A binder for this GNAT family acetyltransferase from Halobacteriales faces a surface of mixed chemistry. Acidic side chains and arginines lie among aromatic rings and glycine-containing loops, and any polar group that a binder buries needs a partner to make up for the water it loses. None of these binders has been made or assayed, so all structures and binding effects are computed.

The target sequence: MDDFVIRRFEASDTDAVWRVHDRALRASAMDYDPAYDRYLRHVEREFFETGGRFTVVEAADRGTVATTRDHAAEPAIVAIGGFQPLAYVREESDPPSWLPAAVDETCRIRSVAVAPDLQGEGIGTELLDRLATWAAERGFGYAVLKTDTSMAQACRFYERRGYESVAEREGERWYGKRLD

The starting minibinder, 94 residues long: LEEIAKAAYKEFRALYREIRESPRLTSEQKREVLKSLFLMIDAFEEVIELLQAIEREGVTEESIERLKELIEKYFEKKREFYELYERLEAEGAQ

Predicted complex (target, then binder):
């Protein structure tokens, strides 16, 4: 991790955030439609303006990320992730019955992705742990996230970080973890 | 540093509750004031994160200049928040 800088998202990162997200999902062999993740074009509105936070991981002065050498003015973003208040991001009118915590005390962790060629180096672990710490400092007591059950590596990753399955519907699994 | 951050977060949570429970603000006004509060909190976090980095890695001329910039940004956001909140509360007290 000494070669990487975890920092807050800035508006100039928008295209790089999309590229990391898109590359990670395409490498996962999921059926992926990028139109469903358009909220990543509005990170400030979706995260910072609602009480959440979005974070990027920048490769510090390294020439190991080939796509960034073609864009000399752009940062070499290799991982992303954020959280939002669950009360803001809900698409449904009622609190979820499976949630073991108050909606107002719960955040949703979203868009955790690491560039495929850098997976397995602990970047995702440190980012996820940092997001949980920041959420706890903001007063959230519980965090949830959703992933496709076919993404076995992602499911194992969250489980190793102490997230427990709390709901499963139509091939999607919600994980939850108490924050302290 | 940790104690300063804890005290600030306690104050931020109190402001959040006060705004949500305000009898003088409309729902739209509450949303506007809360947006400003969240931007102030974000600016505070930038200051704290830089201070934590300085604690680990030591002081440089560059880190001192950056810290000055972030502190000025935080006080600007804090001023904007309180000016907005106090103005809207005063209008609702009529």
């Amino acid at each position: 991790m000494d070669d990487f800088v975890i920092r807050r998202f800035e508006a100039s990162d928008t295209d790089a955030v999309w590229r990391v997200h898109d590359r990670a999902l395409r490498a996962s062999a999921m059926d992926y439609d990028p139109a469903y993740d358009r909220y990543l074009r509005h990170v400030e509105r979706e995260f910072f303006e609602t009480g959440g936070r979005f974070t990027v991981v920048e490769a510090a002065d390294r020439g190991t990320v080939a796509t960034t050498r073609d864009h000399a003015a752009e940062p070499a973003i290799v991982a992303i992730g954020g959280f939002q208040p669950l009360a803001y991001v809900r698409e449904e009118s009622d609190p979820p019955s499976w949630l073991p915590a108050a909606v107002d005390e719960t955040c949703r962790i979203r868009s955790v992705a690491v560039a495929p060629d850098l997976q397995g180096e602990g970047i995702g672990t440190e980012l996820l742990d940092r997001l949980a710490t920041w959420a706890a400092e903001r007063g959230f007591g519980y965090a949830v996230l959703k992933t496709d059950t076919s993404m076995a590596q992602a499911c194992r990753f969250y489980e190793r970080r102490g997230y427990e399955s709390v709901a499963e519907r139509e091939g999607e699994r919600w994980y939850g973890k108490r924050l302290d | 540093l940790e104690e300063i951050a804890k005290a600030a977060y306690k104050e931020f949570r109190a402001l959040y509750r006060e705004i949500r429970e305000s009898p003088r603000l409309t729902s739209e006004q509450k949303r506007e004031v809360l947006k400003s509060l969240f931007l102030m909190i974000d600016a505070f976090e930038e200051v704290i994160e830089l201070l934590q980095a300085i604690e680990r890695e030591g002081v440089t001329e560059e880190s001192i200049e950056r810290l000055k910039e972030l502190i000025e940004k935080y006080f600007e956001k804090k001023r904007e928040f309180y000016e907005l909140y106090e103005r809207l509360e005063a209008e609702g007290a009529q």

Each step makes one replacement in the parent sequence, the best binder so far. The first is R13W in helix 1. The starting binder has no reliably modelled position on the target, so R13 has no contacts to assign. The variant is predicted to bind worse. Its placement is also uncertain, which leaves the decline unexplained.

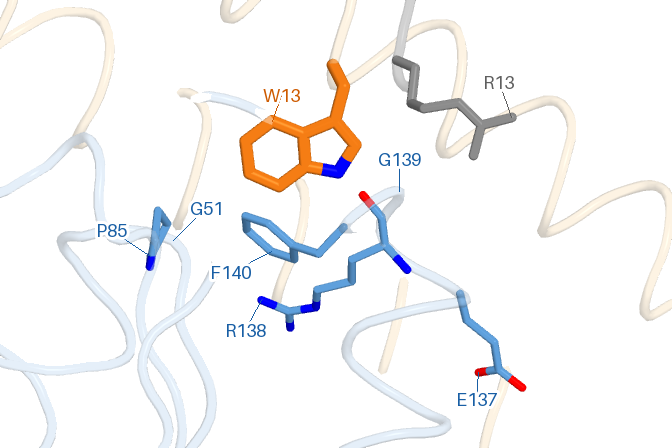
R13W near target E137, R138 and F140, with the old side chain in gray, the new one in orange and target residues in blue. Throughout, dashed lines are the polar contacts of just the one model drawn; only those that persist from model to model count as bonds in the text.

E49L removes a charge from binder helix 2, at a position with no assignable partners. Predicted affinity is about the same, and the binder still cannot be placed with confidence.

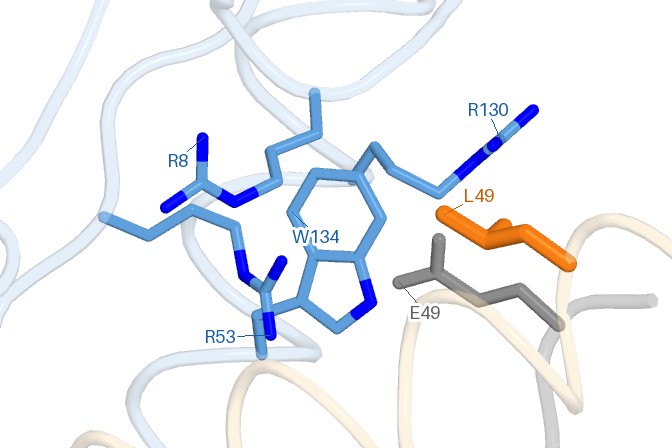
Binder replacement E49L with target R8, R53 and W134.

F38Q exchanges an aromatic ring in helix 2, its contacts likewise unknown, for a polar amide. This is expected to reduce affinity. A loss of hydrophobic surface could be responsible, but there is no dependable structure to check.

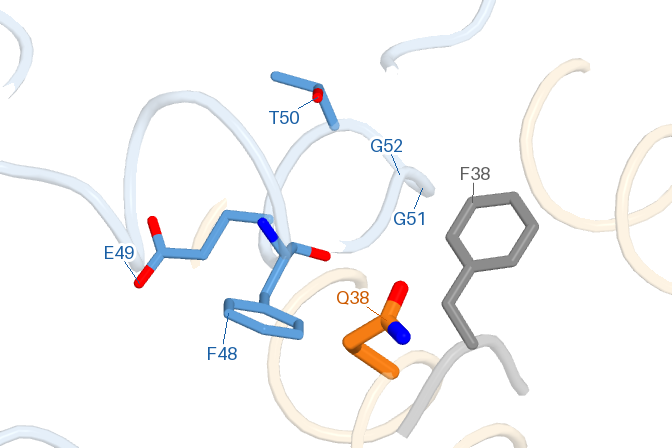
F38Q beside target F48 through G52.

Y16H puts a smaller ring into helix 1, where the tyrosine has no defined contacts. Predicted affinity increases greatly, and this variant becomes the parent sequence. The binder now has a credible pose, in which H16 hydrogen-bonds to the backbone of target D104, R138 and G139 and rests against G139 and F140. The compact imidazole, able to donate and accept hydrogen bonds, probably fits against backbone that cannot accommodate tyrosine.

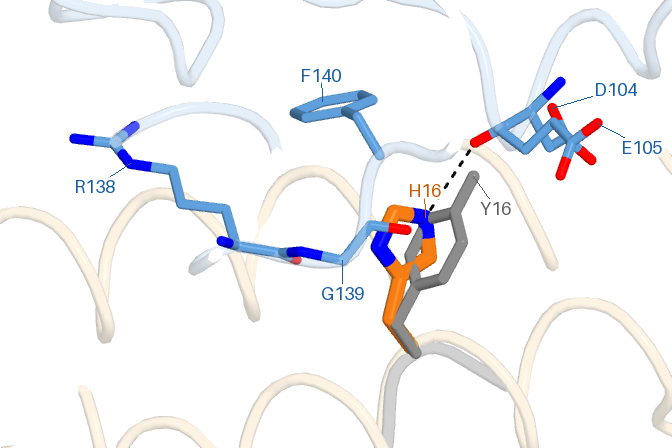
Y16H with target D104, R138, G139 and F140, the old binder superimposed on the new pose.

In helix 2, K35L replaces a lysine that lies against target Y88 and hydrogen-bonds to it through the binder backbone. The variant is predicted to bind better, and L35 is carried forward. Leucine keeps both interactions and adds packing with target T50. A nonpolar side chain likely suits the space by the tyrosine ring and threonine methyl better than a charged one.

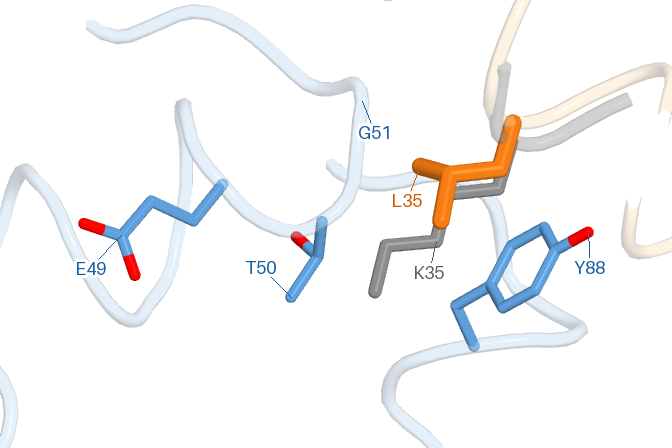
K35L with target T50 and Y88.

L35Y then places an aromatic ring where leucine meets target T50 and Y88. Predicted affinity decreases sharply, so leucine stays. Y35 retains those contacts, packs against target E49 and hydrogen-bonds to its backbone, but binder F38 loses contact with target R138. The ring may be too bulky, shifting the helix at a cost that its added contacts do not repay.

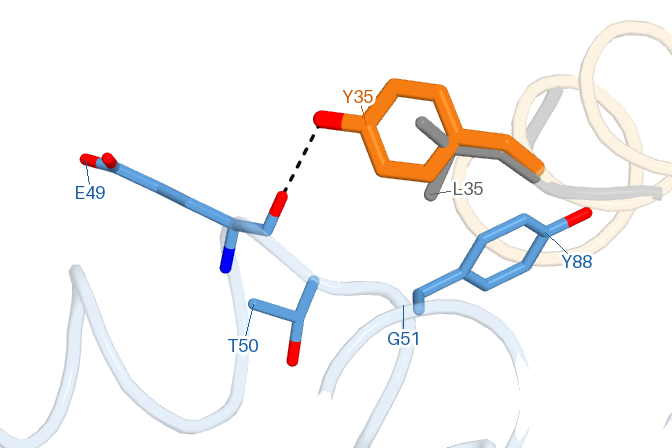
L35Y with target E49, T50 and Y88.

L34F enlarges the neighbouring leucine, which only grazes target Y88 and D104. Expected affinity hardly moves, and the parent sequence stands. F34 packs against target D104, and binder E49 gains a hydrogen bond to the backbone of target R8. Losses in helix 1 may offset this: R13 leaves target G139, while H16 loses its bond to target R138 and its packing with F140.

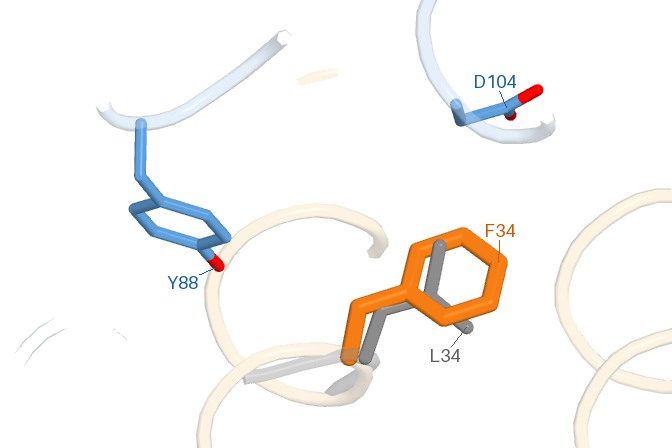
L34F with target Y88 and D104.

E46D shortens a helix 2 glutamate that lies along target R8 and forms a salt bridge with it. The replacement is expected to reduce affinity and is dropped. Aspartate keeps both interactions, yet binder F38 comes away from target R138. Holding the bridge with a shorter side chain perhaps pulls the helix out of its preferred position.

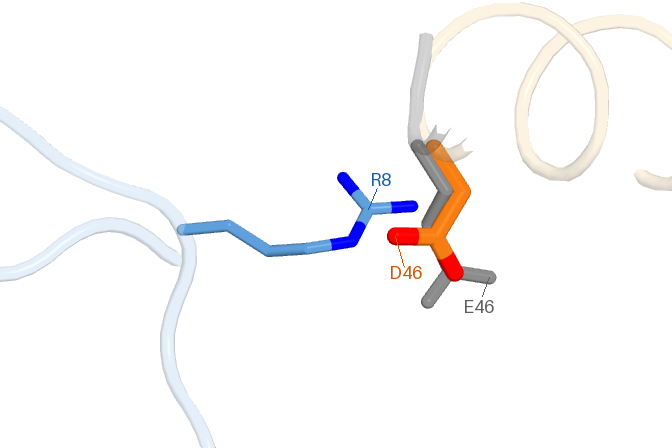
E46D with target R8.

L39I moves the branch point of a helix 2 side chain in marginal contact with target F48, E49 and G51. The variant is predicted to bind about as well and is not kept. I39 only brushes target F48. Binder E49 gains a hydrogen bond to the target R8 backbone, possibly balancing the loss of binder R20's contact with target E105 and binder D42's salt bridge to target R138.

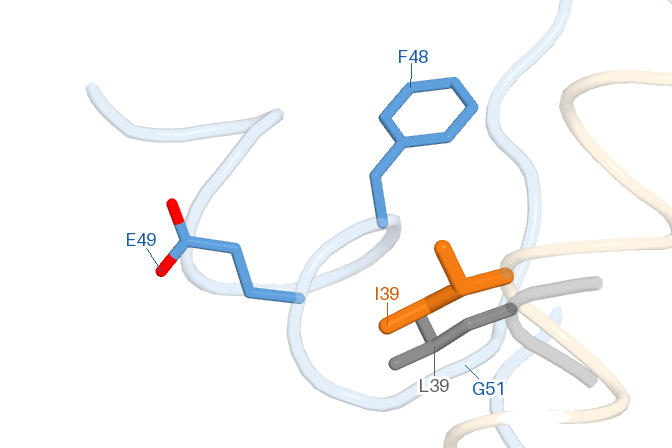
L39I with target F48, E49 and G51.

L39K puts a positive charge at the same lightly engaged position. Predicted affinity is essentially unchanged, so L39 remains. The lysine rests on target E49 without forming a salt bridge, and the binder's own E49 again bonds to the backbone of target R8. Tolerance of both isoleucine and lysine suggests that position 39 is peripheral.

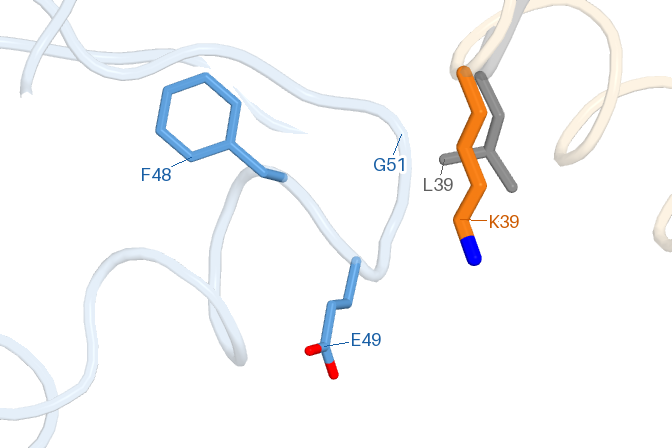
L39K with target F48, E49 and G51.

D42M substitutes a nonpolar chain for the helix 2 aspartate that forms salt bridges with target R8 and R138. This variant is predicted to bind worse. Methionine reaches target F48, but the bridges disappear, along with the contact between binder F38 and target R138. Hydrophobic packing appears to be a poor substitute for a carboxylate between arginines.

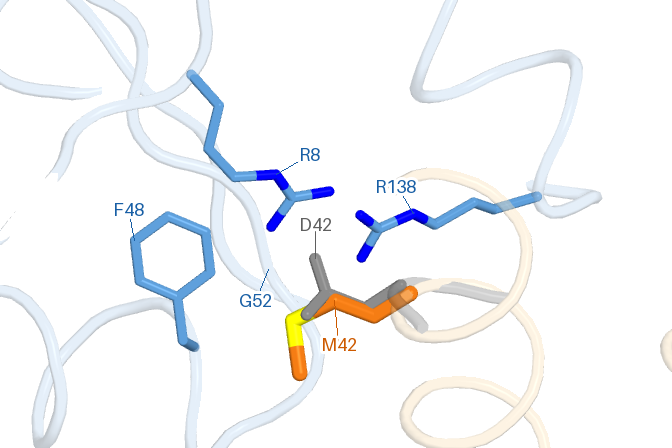
D42M with target R8, F48 and R138.

In helix 1, R20N shortens and neutralizes an arginine lying against target D104 and E105. There is no appreciable change in predicted affinity, and R20 is retained. Asparagine scarcely reaches either residue, while binder R13 gains a salt bridge to target E137. Either that bridge compensates or the packing of R20 contributes little.

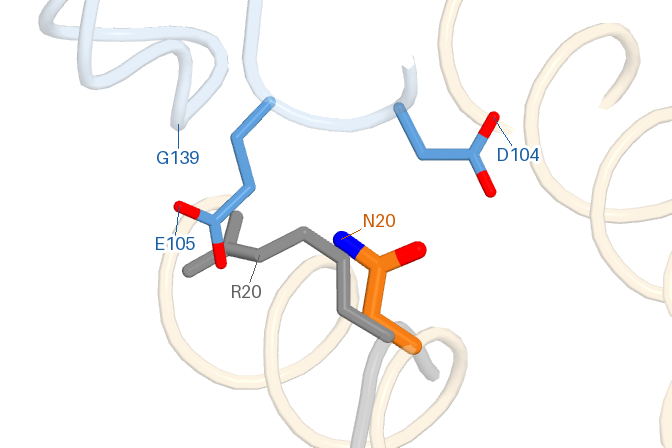
R20N with target D104 and E105.

F38Y adds a hydroxyl to the helix 2 ring that now sits against target G51, P85, R138 and F140. It is expected to enhance affinity and joins Y16H/K35L in the parent sequence. Y38 keeps this packing except with target R138. Binder R13 also loses contact with target G139, and binder H16 loses its bonds to the target R138 and G139 backbone. These contacts do not explain the gain, though a hydroxyl might suit the polar edge of the patch.

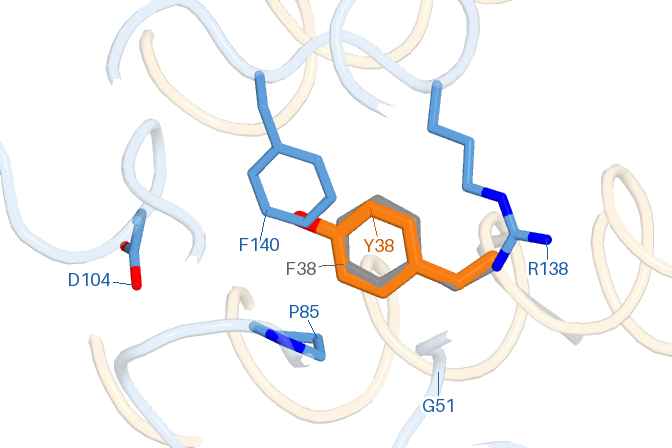
F38Y with target G51, P85, R138 and F140.

Y9F takes the hydroxyl off a helix 1 tyrosine that leans on target E137. Predicted affinity stays level, and the parent sequence keeps Y9. Phenylalanine makes the same contact, suggesting that the ring is enough to provide it.

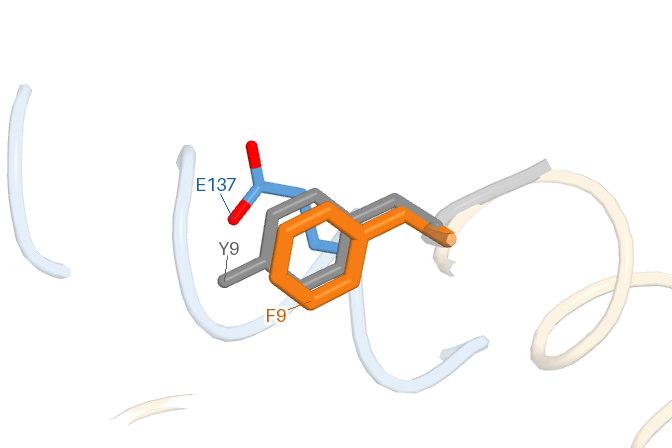
Y9F with target E137.

R20K preserves the charge of the arginine resting on target D104 and E105 but changes its shape. Predicted affinity decreases. Lysine forms a salt bridge with target E105, and the backbone of binder L35 regains a hydrogen bond to target Y88. However, binder H16 and L34 lose their respective bond and packing with target D104, and binder R31 leaves target A87. Those losses probably outweigh the new charge pair.

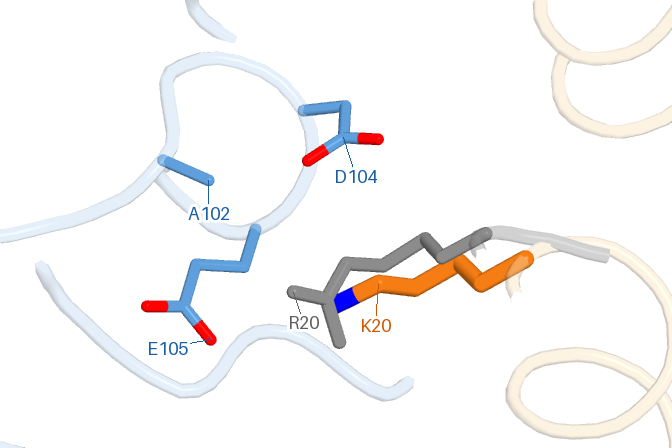
R20K with target A102, D104 and E105.

D42Q puts a neutral, polar amide in place of the carboxylate bridging target R8 and R138. The variant is predicted to bind worse, so D42 stays. Glutamine hydrogen-bonds to the backbone of target F48 and G52 and packs against F48, and the backbone bond from binder L35 to target Y88 returns. As with methionine, new contacts seem unable to make up for the missing charge.

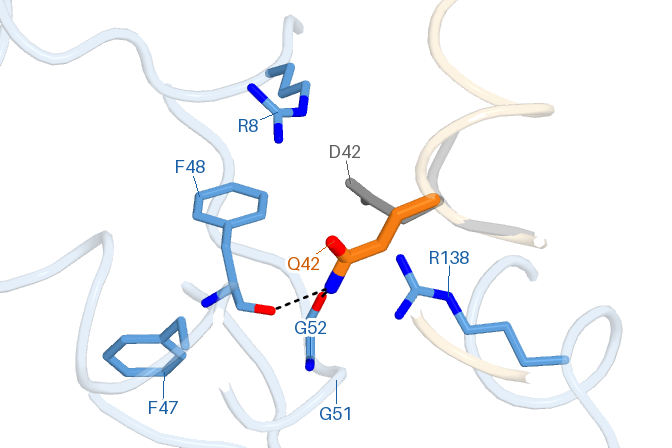
D42Q with target R8, F48, G52 and R138.

F12N trades a helix 1 ring that just skims target E137 for a small amide. The predicted effect on affinity is negligible, and the replacement is not adopted. Asparagine makes similarly faint contact, so this position probably contributes little to the interface.

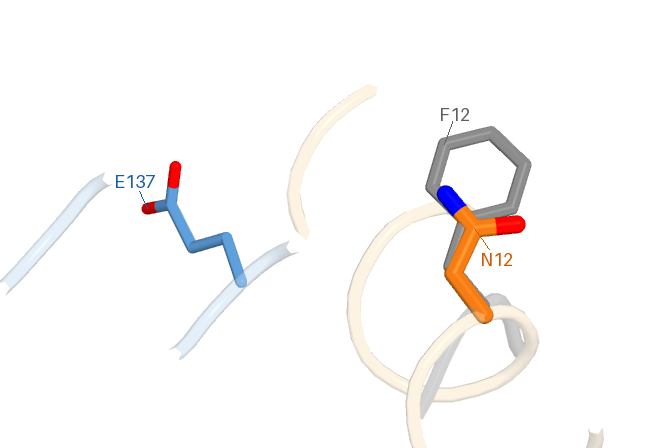
F12N with target E137.

R20Y sets an aromatic ring where arginine meets target D104 and E105. It is expected to reduce affinity. Y20 lies against target A102 and D104, and binder R31 gains a salt bridge to target D104, but binder H16 and L34 lose their interactions with that residue. Lysine causes the same losses and asparagine, in an earlier parent sequence, does not. Disturbance around target D104 is therefore a plausible shared cause.

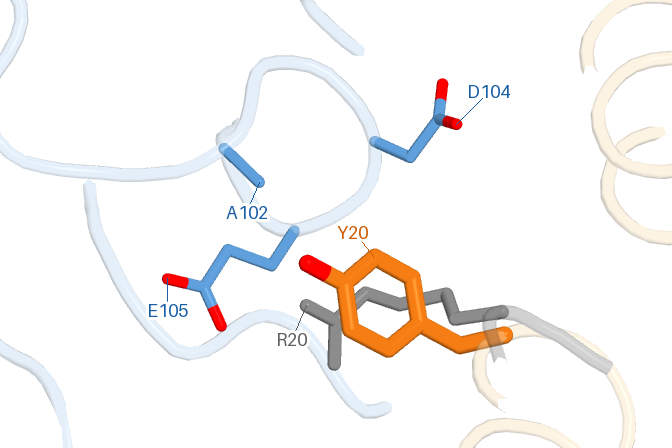
R20Y with target A102, D104 and E105.

The best design of the series is Y16H/K35L/F38Y, which has a confidently modelled interface and is predicted to bind far better than the start.

Its sequence: LEEIAKAAYKEFRALHREIRESPRLTSEQKREVLLSLYLMIDAFEEVIELLQAIEREGVTEESIERLKELIEKYFEKKREFYELYERLEAEGAQ

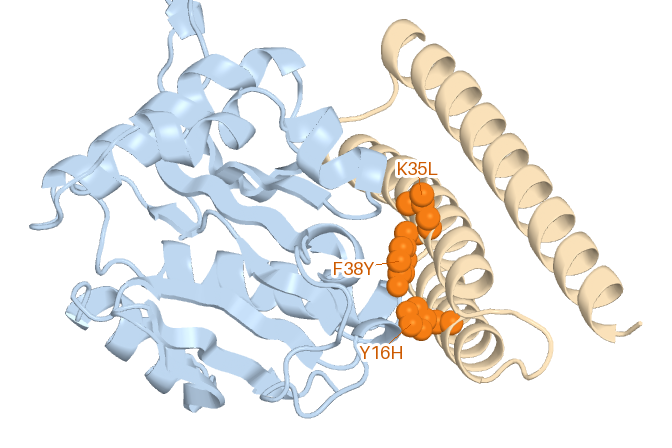
The whole final complex, with the target in pale blue, the binder in pale orange and the side chains that differ from the start as orange spheres.

Against this target, the predictions favor a histidine at binder position 16, bonded to the backbone of target D104 and packed against G139. On helix 2, they favor leucine at 35 against target T50 and Y88, and an aromatic ring at 38, preferably tyrosine, against target G51, P85 and F140. Further along, they favor acids facing the target's arginines: aspartate at 42 for R8 and R138, and the longer glutamate at 46 for R8. Binder E45 and E49 extend this network to target R53, although neither is varied in a confidently placed complex.

Binder positions 9, 12, 34 and 39 accept the replacements tried with little predicted effect, and position 20 accepts arginine or asparagine. The predictions disfavor tyrosine at 16 or 35, a neutral residue at 42, a shorter acid at 46, and lysine or tyrosine at 20. Several of these replacements add local contacts while costing others elsewhere, so the favored side chains are those that fit their own site and leave the main polar anchors in place.